The starting design is a 64-residue minibinder whose two helices lie against ubiquitin-like protein-NEDD8-like protein RUB3 from Dendrobium catenatum.

Target sequence: MDVTFETDDGRRFEEEIWFFSPVSEIKEKLHKSHGFPVSHQTLFFNGMIMEDEHDFEYHNVIQGSVILLRLQRVLEPKPEPEPEPTNGGGRKMKVTVLVPRVATGMKRLEVEVNLADNVSELRKELLRMKERSYSLYLPPEGFFFIYKCSVMEEDKPFWWHDVKAGDIIEIFNGSVTQG

Starting binder: SRIERLFYRFLARLIEEYRRHIAIIERYVPDPAIRAENKAEAEERFENKKARLEANFERVMAQQ

This is the structural model for those sequences.
Amino acid sequence: MDVTFETDDGRRFEEEIWFFSPVSEIKEKLHKSHGFPVSHQTLFFNGMIMEDEHDFEYHNVIQGSVILLRLQRVLEPKPEPEPEPTNGGGRKMKVTVLVPRVATGMKRLEVEVNLADNVSELRKELLRMKERSYSLYLPPEGFFFIYKCSVMEEDKPFWWHDVKAGDIIEIFNGSVTQG
Amino acid sequence: SRIERLFYRFLARLIEEYRRHIAIIERYVPDPAIRAENKAEAEERFENKKARLEANFERVMAQQ
Repeated sequence: MDVTFETDDGRRFEEEIWFFSPVSEIKEKLHKSHGFPVSHQTLFFNGMIMEDEHDFEYHNVIQGSVILLRLQRVLEPKPEPEPEPTNGGGRKMKVTVLVPRVATGMKRLEVEVNLADNVSELRKELLRMKERSYSLYLPPEGFFFIYKCSVMEEDKPFWWHDVKAGDIIEIFNGSVTQG
Repeated sequence: SRIERLFYRFLARLIEEYRRHIAIIERYVPDPAIRAENKAEAEERFENKKARLEANFERVMAQQ
């Protein structure tokens, strides 16, 4: 859909945004198109902050809407917590995991992951969740992860796959032959 | 119109995503029963997204 972004200083620009894009993906597009660092961006619509895991449908954004873009100014912030890659506590984000069901629609899980962790950590987390909840179905004969129509390499970190907050990771039944 | 071209471009993207989803199932899921179930779920998701996109487009066109 076509939306207009208006900055604090009154600049306006139009972007064509995928109807199903989460806010996190929209911020990445603005970073690529205009150079605004994602961490400096805050989006507002109808007086509400747009959270990374939400989308245009959640906020009822329509064709031709004006979205306010607040850019963090270059100030000396209090010492930002340095992004220290210690014990994997750096960047946590929520992703949506789609777990297939045999007889009913997919089950959606919100799972918190560390961006720097290997994708195999998601498998471990899902198995731990299954031990604590009998309602969680994981394919007993094996499963693998699909992100944006590609098989995820579980020995790679989420950032290697370009995973963003609010993104969808799908569980497919079966086993993957690494080719 | 631009709005109509935008709609068809977005619909084409949904179709492409659906076809890729089916191709992954065909390539990586060997069990015929599981494959059929995964394809049915892929189709259901595609139809849901298509219906939501169509509803938004009809609303936009009604405001023209």

The binder's first helix sets Leu6, Phe10 and Leu14 on a largely nonpolar target patch that includes Met1, Trp18, Phe19 and Phe20, then runs on toward target Cys149 and Phe172. The second helix travels back past target Glu170 to Phe19 and Gln63. All structures here, and all verdicts on what a change does to binding, are computed rather than measured. Each trial alters the baseline, meaning the best design so far.

What happens if binder phenylalanine 10 goes to aspartate and isoleucine 24 to alanine?

Prediction: The pair is expected to hurt greatly, and the baseline stays. Phe10 rests on target Met1, Trp18 and Phe19, and Ile24 on target Ile146, Cys149 and Phe172. The variant cannot be placed reliably on the target. Losing nonpolar bulk at both patches is a likely cause, though the two effects cannot be separated.

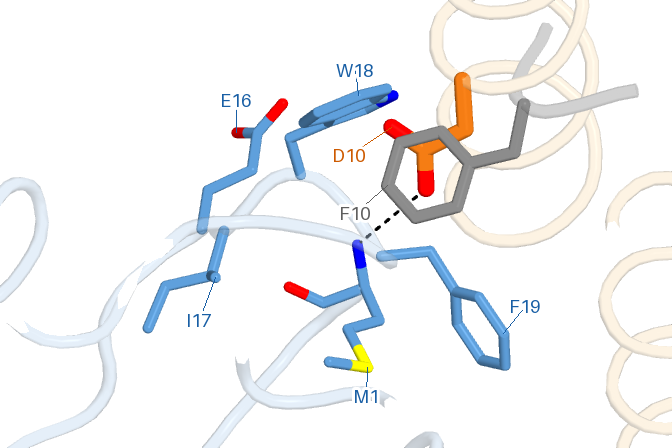
Phenylalanine 10 to aspartate near target Met1, Trp18 and Phe19, with the old side chain gray, the new one orange and target residues blue. In every panel, a dashed line is a polar contact in that particular model; only those that persist from model to model count as bonds in the text.

How does changing binder isoleucine 34 to tyrosine affect the complex?

Prediction: It is predicted to be tolerated, with no real gain, and is not kept. Ile34, in the second helix, touches target Asn173. Tyrosine preserves that contact and adds a hydrogen bond to target Glu141, while binder Arg45 loses touch with target Met106. A new hydrogen bond need not improve a design.

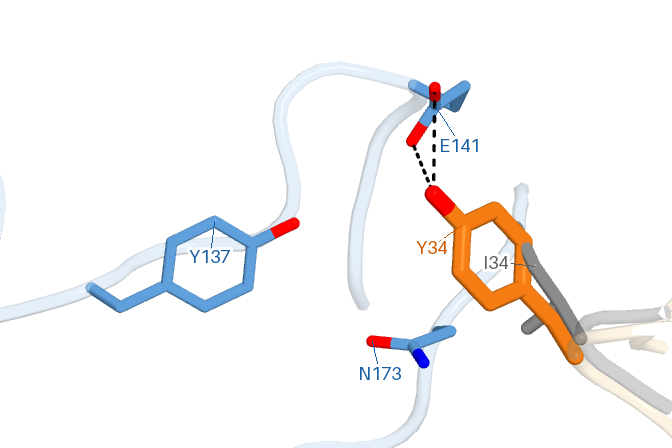
Isoleucine 34 to tyrosine, with target Tyr137, Glu141 and Asn173.

What follows from taking binder arginine 13 to glutamate and glutamate 44 to leucine?

Prediction: This variant comes out far behind in the prediction and is dropped. Arg13 lies against target Trp18, whereas Glu44 has no consistent partner. Arginine often stacks well on aromatic rings, so glutamate may be a poor substitute, but the variant has no trustworthy bound arrangement and either change could be responsible.

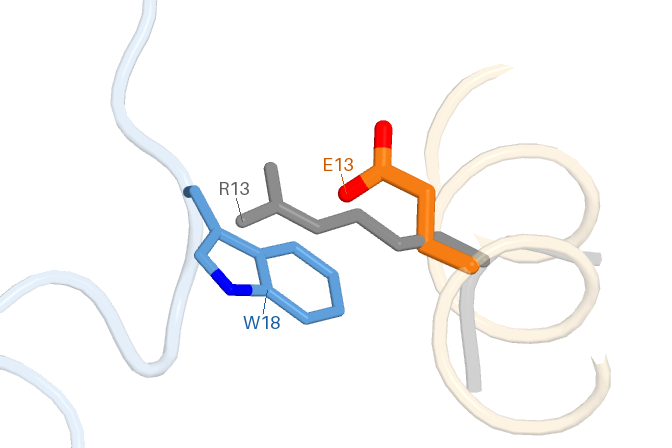
Arginine 13 to glutamate beside target Trp18.

What if binder arginine 45 goes to tyrosine and lysine 49 to proline?

Prediction: Together they are predicted to be severely damaging, so neither is kept. Arg45 touches target Met106 and forms a salt bridge with target Glu170, and Lys49 leans on target Phe20. Where the variant sits is uncertain. Tyrosine cannot supply the positive charge, and proline tends to break helices, so both may contribute.

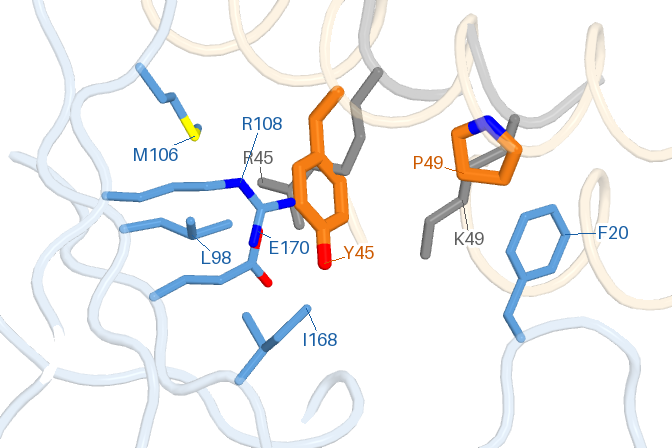
Arginine 45 to tyrosine and lysine 49 to proline, overlaid on the earlier pose near target Phe20, Met106 and Glu170.

How does the binder fare with glutamate 41 to glutamine and lysine 49 to leucine?

Prediction: The pair is predicted to be harmless but no better, and the baseline stands. Glu41 rests on target Met106, which glutamine only grazes. Leucine keeps lysine's contact with target Phe20, suggesting that a hydrocarbon chain can serve there. Elsewhere, binder His21 gains a hydrogen bond to target Glu170, and binder Asn38 meets target Asn173.

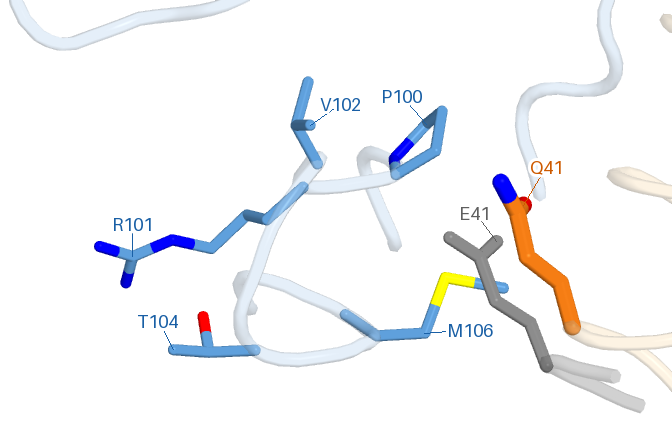
Glutamate 41 to glutamine near target Pro100, Arg101 and Met106.

What does changing binder asparagine 56 to histidine do?

Prediction: It is predicted to stabilize the complex and enters the baseline. Late in the second helix, Asn56 touches target Phe19, while histidine reaches both Phe19 and Ile62. Its flat ring probably covers this nonpolar surface better than a small amide does. Binder Ile3 also meets target Gln63, although binder Arg45 loses its salt bridge in this model.

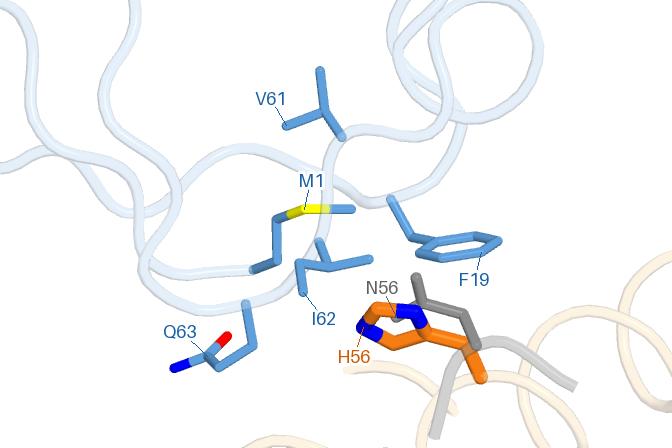
Asparagine 56 to histidine among target Met1, Phe19 and Ile62.

What comes of changing binder arginine 9 to lysine and tyrosine 28 to arginine?

Prediction: The combination comes out ahead in the prediction, and both changes are carried forward. Lys9 retains the salt bridge to target Glu16. At the end of the first helix, Tyr28 lies on target Phe144 and Val151; arginine instead reaches target Val176 and Gly179 and hydrogen-bonds with the backbone of Thr177. Binder Glu17 and His21 also gain contact with target Cys149, and His21 bonds to target Glu170. A long hydrogen-bond donor plausibly suits the Thr177 loop, but neither change is tested alone.

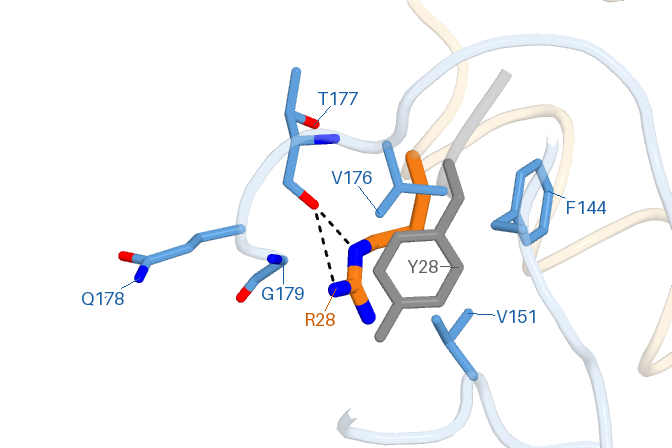
Tyrosine 28 to arginine, with target Phe144, Val151, Val176 and Thr177.

What is the effect of taking binder glutamate 17 to leucine and arginine 45 to isoleucine?

Prediction: These changes are expected to hurt and are set aside. In this baseline, Arg45 again pairs with target Glu170, and it hydrogen-bonds to the backbone of target Leu98 and Ile171. Isoleucine makes no lasting contact. Leu17 gives up glutamate's contact with target Cys149 and only brushes target Trp18, and the binder shifts. Either loss could matter.

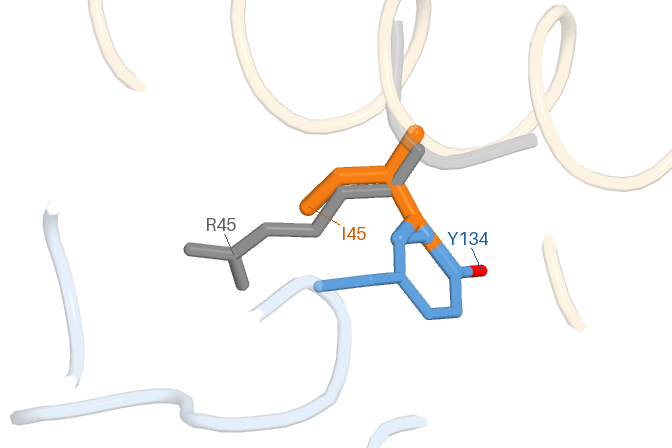
Arginine 45 to isoleucine near target Tyr134, with the old binder overlaid on the new pose.

Where does changing binder histidine 56 to phenylalanine lead?

Prediction: It is predicted to destabilize the complex greatly, so His56 stays. Phenylalanine keeps histidine's contacts with target Met1, Phe19 and Ile62 and adds Gln63. However, the binder moves, and its Leu14 and Glu17 leave target Phe20 and Cys149, respectively. The larger, wholly nonpolar ring may fit only at the expense of the first helix.

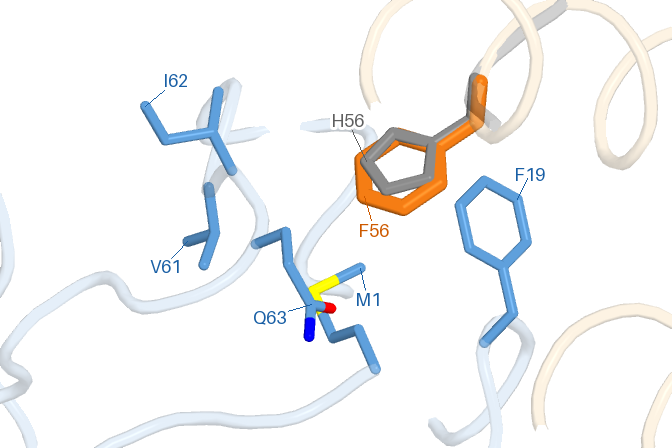
Histidine 56 to phenylalanine among target Met1, Phe19, Ile62 and Gln63.

What happens when binder asparagine 48 goes to glutamate?

Prediction: The change is predicted to be harmful and is not adopted. Neither side chain at this second-helix position holds a persistent contact with the target, so the contacts do not explain the result.

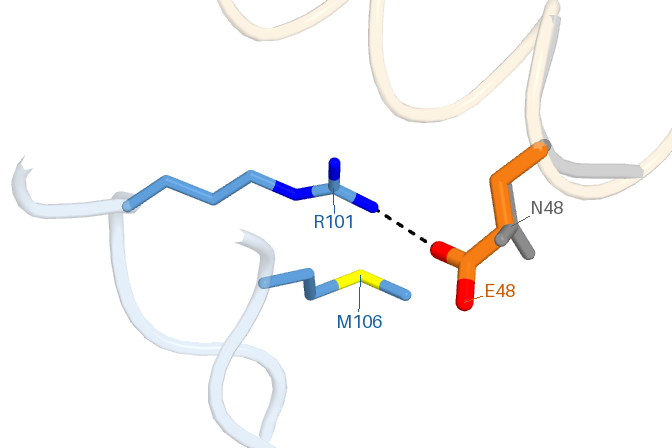
Asparagine 48 to glutamate, with target Arg101 and Met106.

How do arginine 35 to glutamine and glutamate 41 to glutamine affect the binder?

Prediction: The variant comes out behind in the prediction, leaving the baseline unchanged. Position 35 has no regular target partner before or after. Glu41 now lies against target Pro100 and Phe172, which glutamine merely skims, and hydrogen bonds are lost from binder His21 to target Glu170 and from binder Arg28 to target Thr177. Gln41 is tolerated in an earlier pairing, so the cost may come from Gln35 or from the altered surroundings.

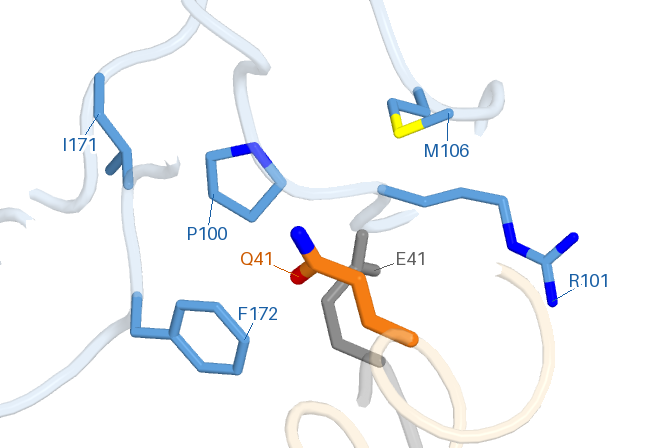
Glutamate 41 to glutamine beside target Pro100, Ile171 and Phe172.

What if the binder's only change is phenylalanine 10 to glutamate?

Prediction: This is predicted to be very damaging, and Phe10 remains. Glutamate still touches target Trp18 and Phe19 and even hydrogen-bonds to the backbone of Met1 and Phe19, but binder Leu6, Glu17 and Arg20 lose contacts. Those bonds probably cannot repay the cost of replacing an aromatic ring with a charge in a nonpolar patch, a reading that also fits the aspartate trial.

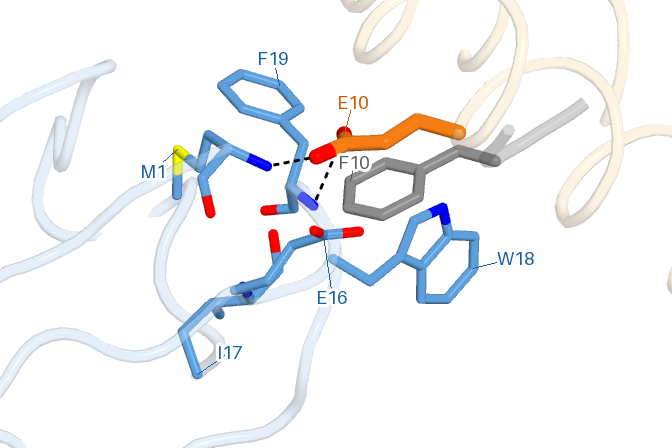
Phenylalanine 10 to glutamate against target Met1, Trp18 and Phe19.

What does binder arginine 45 to isoleucine do by itself?

Prediction: It is expected to hurt, so arginine is retained. The salt bridge to target Glu170 and the bonds to the target backbone disappear, and binder Arg20 and His21 lose target Cys149. Short, branched isoleucine apparently lacks the reach and polarity this site favors, with or without Leu17.

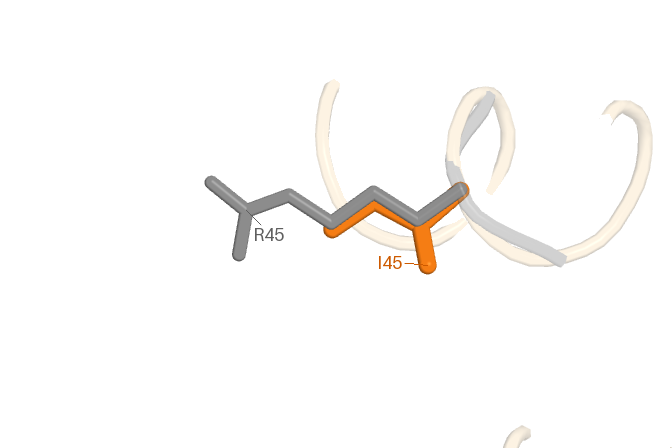
Arginine 45 to isoleucine, with the old binder overlaid on the new pose and no target residue near enough to draw.

How does binder lysine 49 to methionine compare with the baseline?

Prediction: Methionine is predicted to be harmful and is discarded. Like lysine, it touches target Phe20, but the binder shifts and its Glu17, Arg20 and His21 part from target Cys149. Since leucine is tolerated here in an earlier pair, lost charge alone is a doubtful explanation, and the local contact does not reveal why the binder moves.

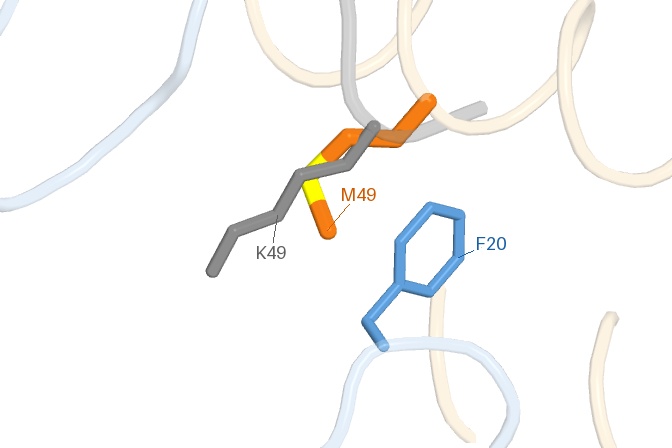
Lysine 49 to methionine beside target Phe20.

What results from changing binder histidine 21 to threonine?

Prediction: Threonine is predicted to be advantageous and joins the baseline. His21, in the first helix, touches target Ile146, Cys149 and Phe172 and hydrogen-bonds to Glu170, whereas threonine touches only Phe172. The contacts do not account for the gain, though a smaller side chain might let neighboring residues settle more comfortably.

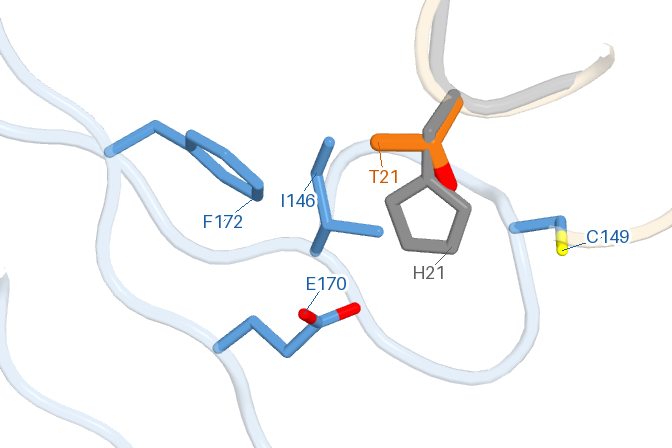
Histidine 21 to threonine among target Ile146, Cys149, Glu170 and Phe172.

What happens if binder glutamate 37 goes to asparagine?

Prediction: The change is expected to make little difference and is not kept. Glu37 hydrogen-bonds to target Asn173, which the shorter asparagine scarcely reaches. Neighboring binder Asn38 gains a hydrogen bond to the same residue, perhaps compensating.

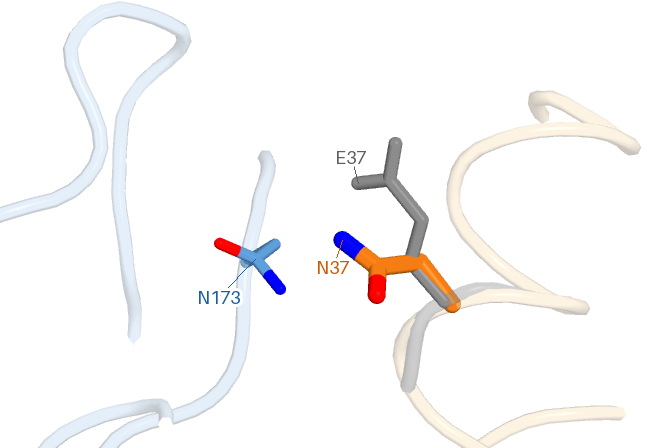
Glutamate 37 to asparagine beside target Asn173.

The best design overall combines arginine 9 to lysine, histidine 21 to threonine, tyrosine 28 to arginine and asparagine 56 to histidine. In the prediction it comes out far ahead of the start, and its interface is modelled with confidence.

Final binder: SRIERLFYKFLARLIEEYRRTIAIIERRVPDPAIRAENKAEAEERFENKKARLEAHFERVMAQQ

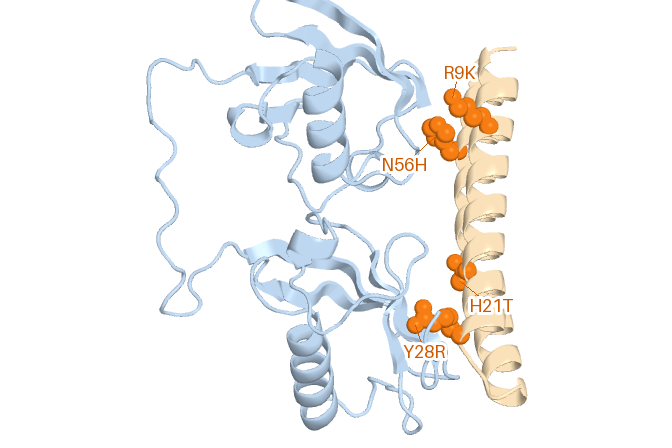
The whole final complex, with the target pale blue, the binder pale orange and side chains that differ from the start as orange spheres.

The predictions favor a binder that holds two regions of this target at once. At the patch around target Met1, Trp18, Phe19 and Ile62, they favor an aromatic ring at binder position 10 and histidine at 56, in preference to asparagine or phenylalanine. Binder Leu6, Arg13, Leu14 and Lys49 cover the surrounding surface, while positive side chains at 2 and 9 pair with target Glu16.

Around target Glu170 and Phe172, they favor a long, positive hydrogen-bond donor at binder position 45 and a small threonine at 21, with nonpolar Ile24 and Ile25 nearby. Binder Arg28, favored together with Lys9, extends the interface to the target's Thr177 loop.

The predictions argue against a negative charge at binder position 10, phenylalanine at 56, isoleucine at 45, glutamate at 48 and methionine at 49. Paired changes also cast doubt on glutamate at 13 and proline within the second helix. More broadly, they favor keeping both helices seated over adding local contacts that move the binder.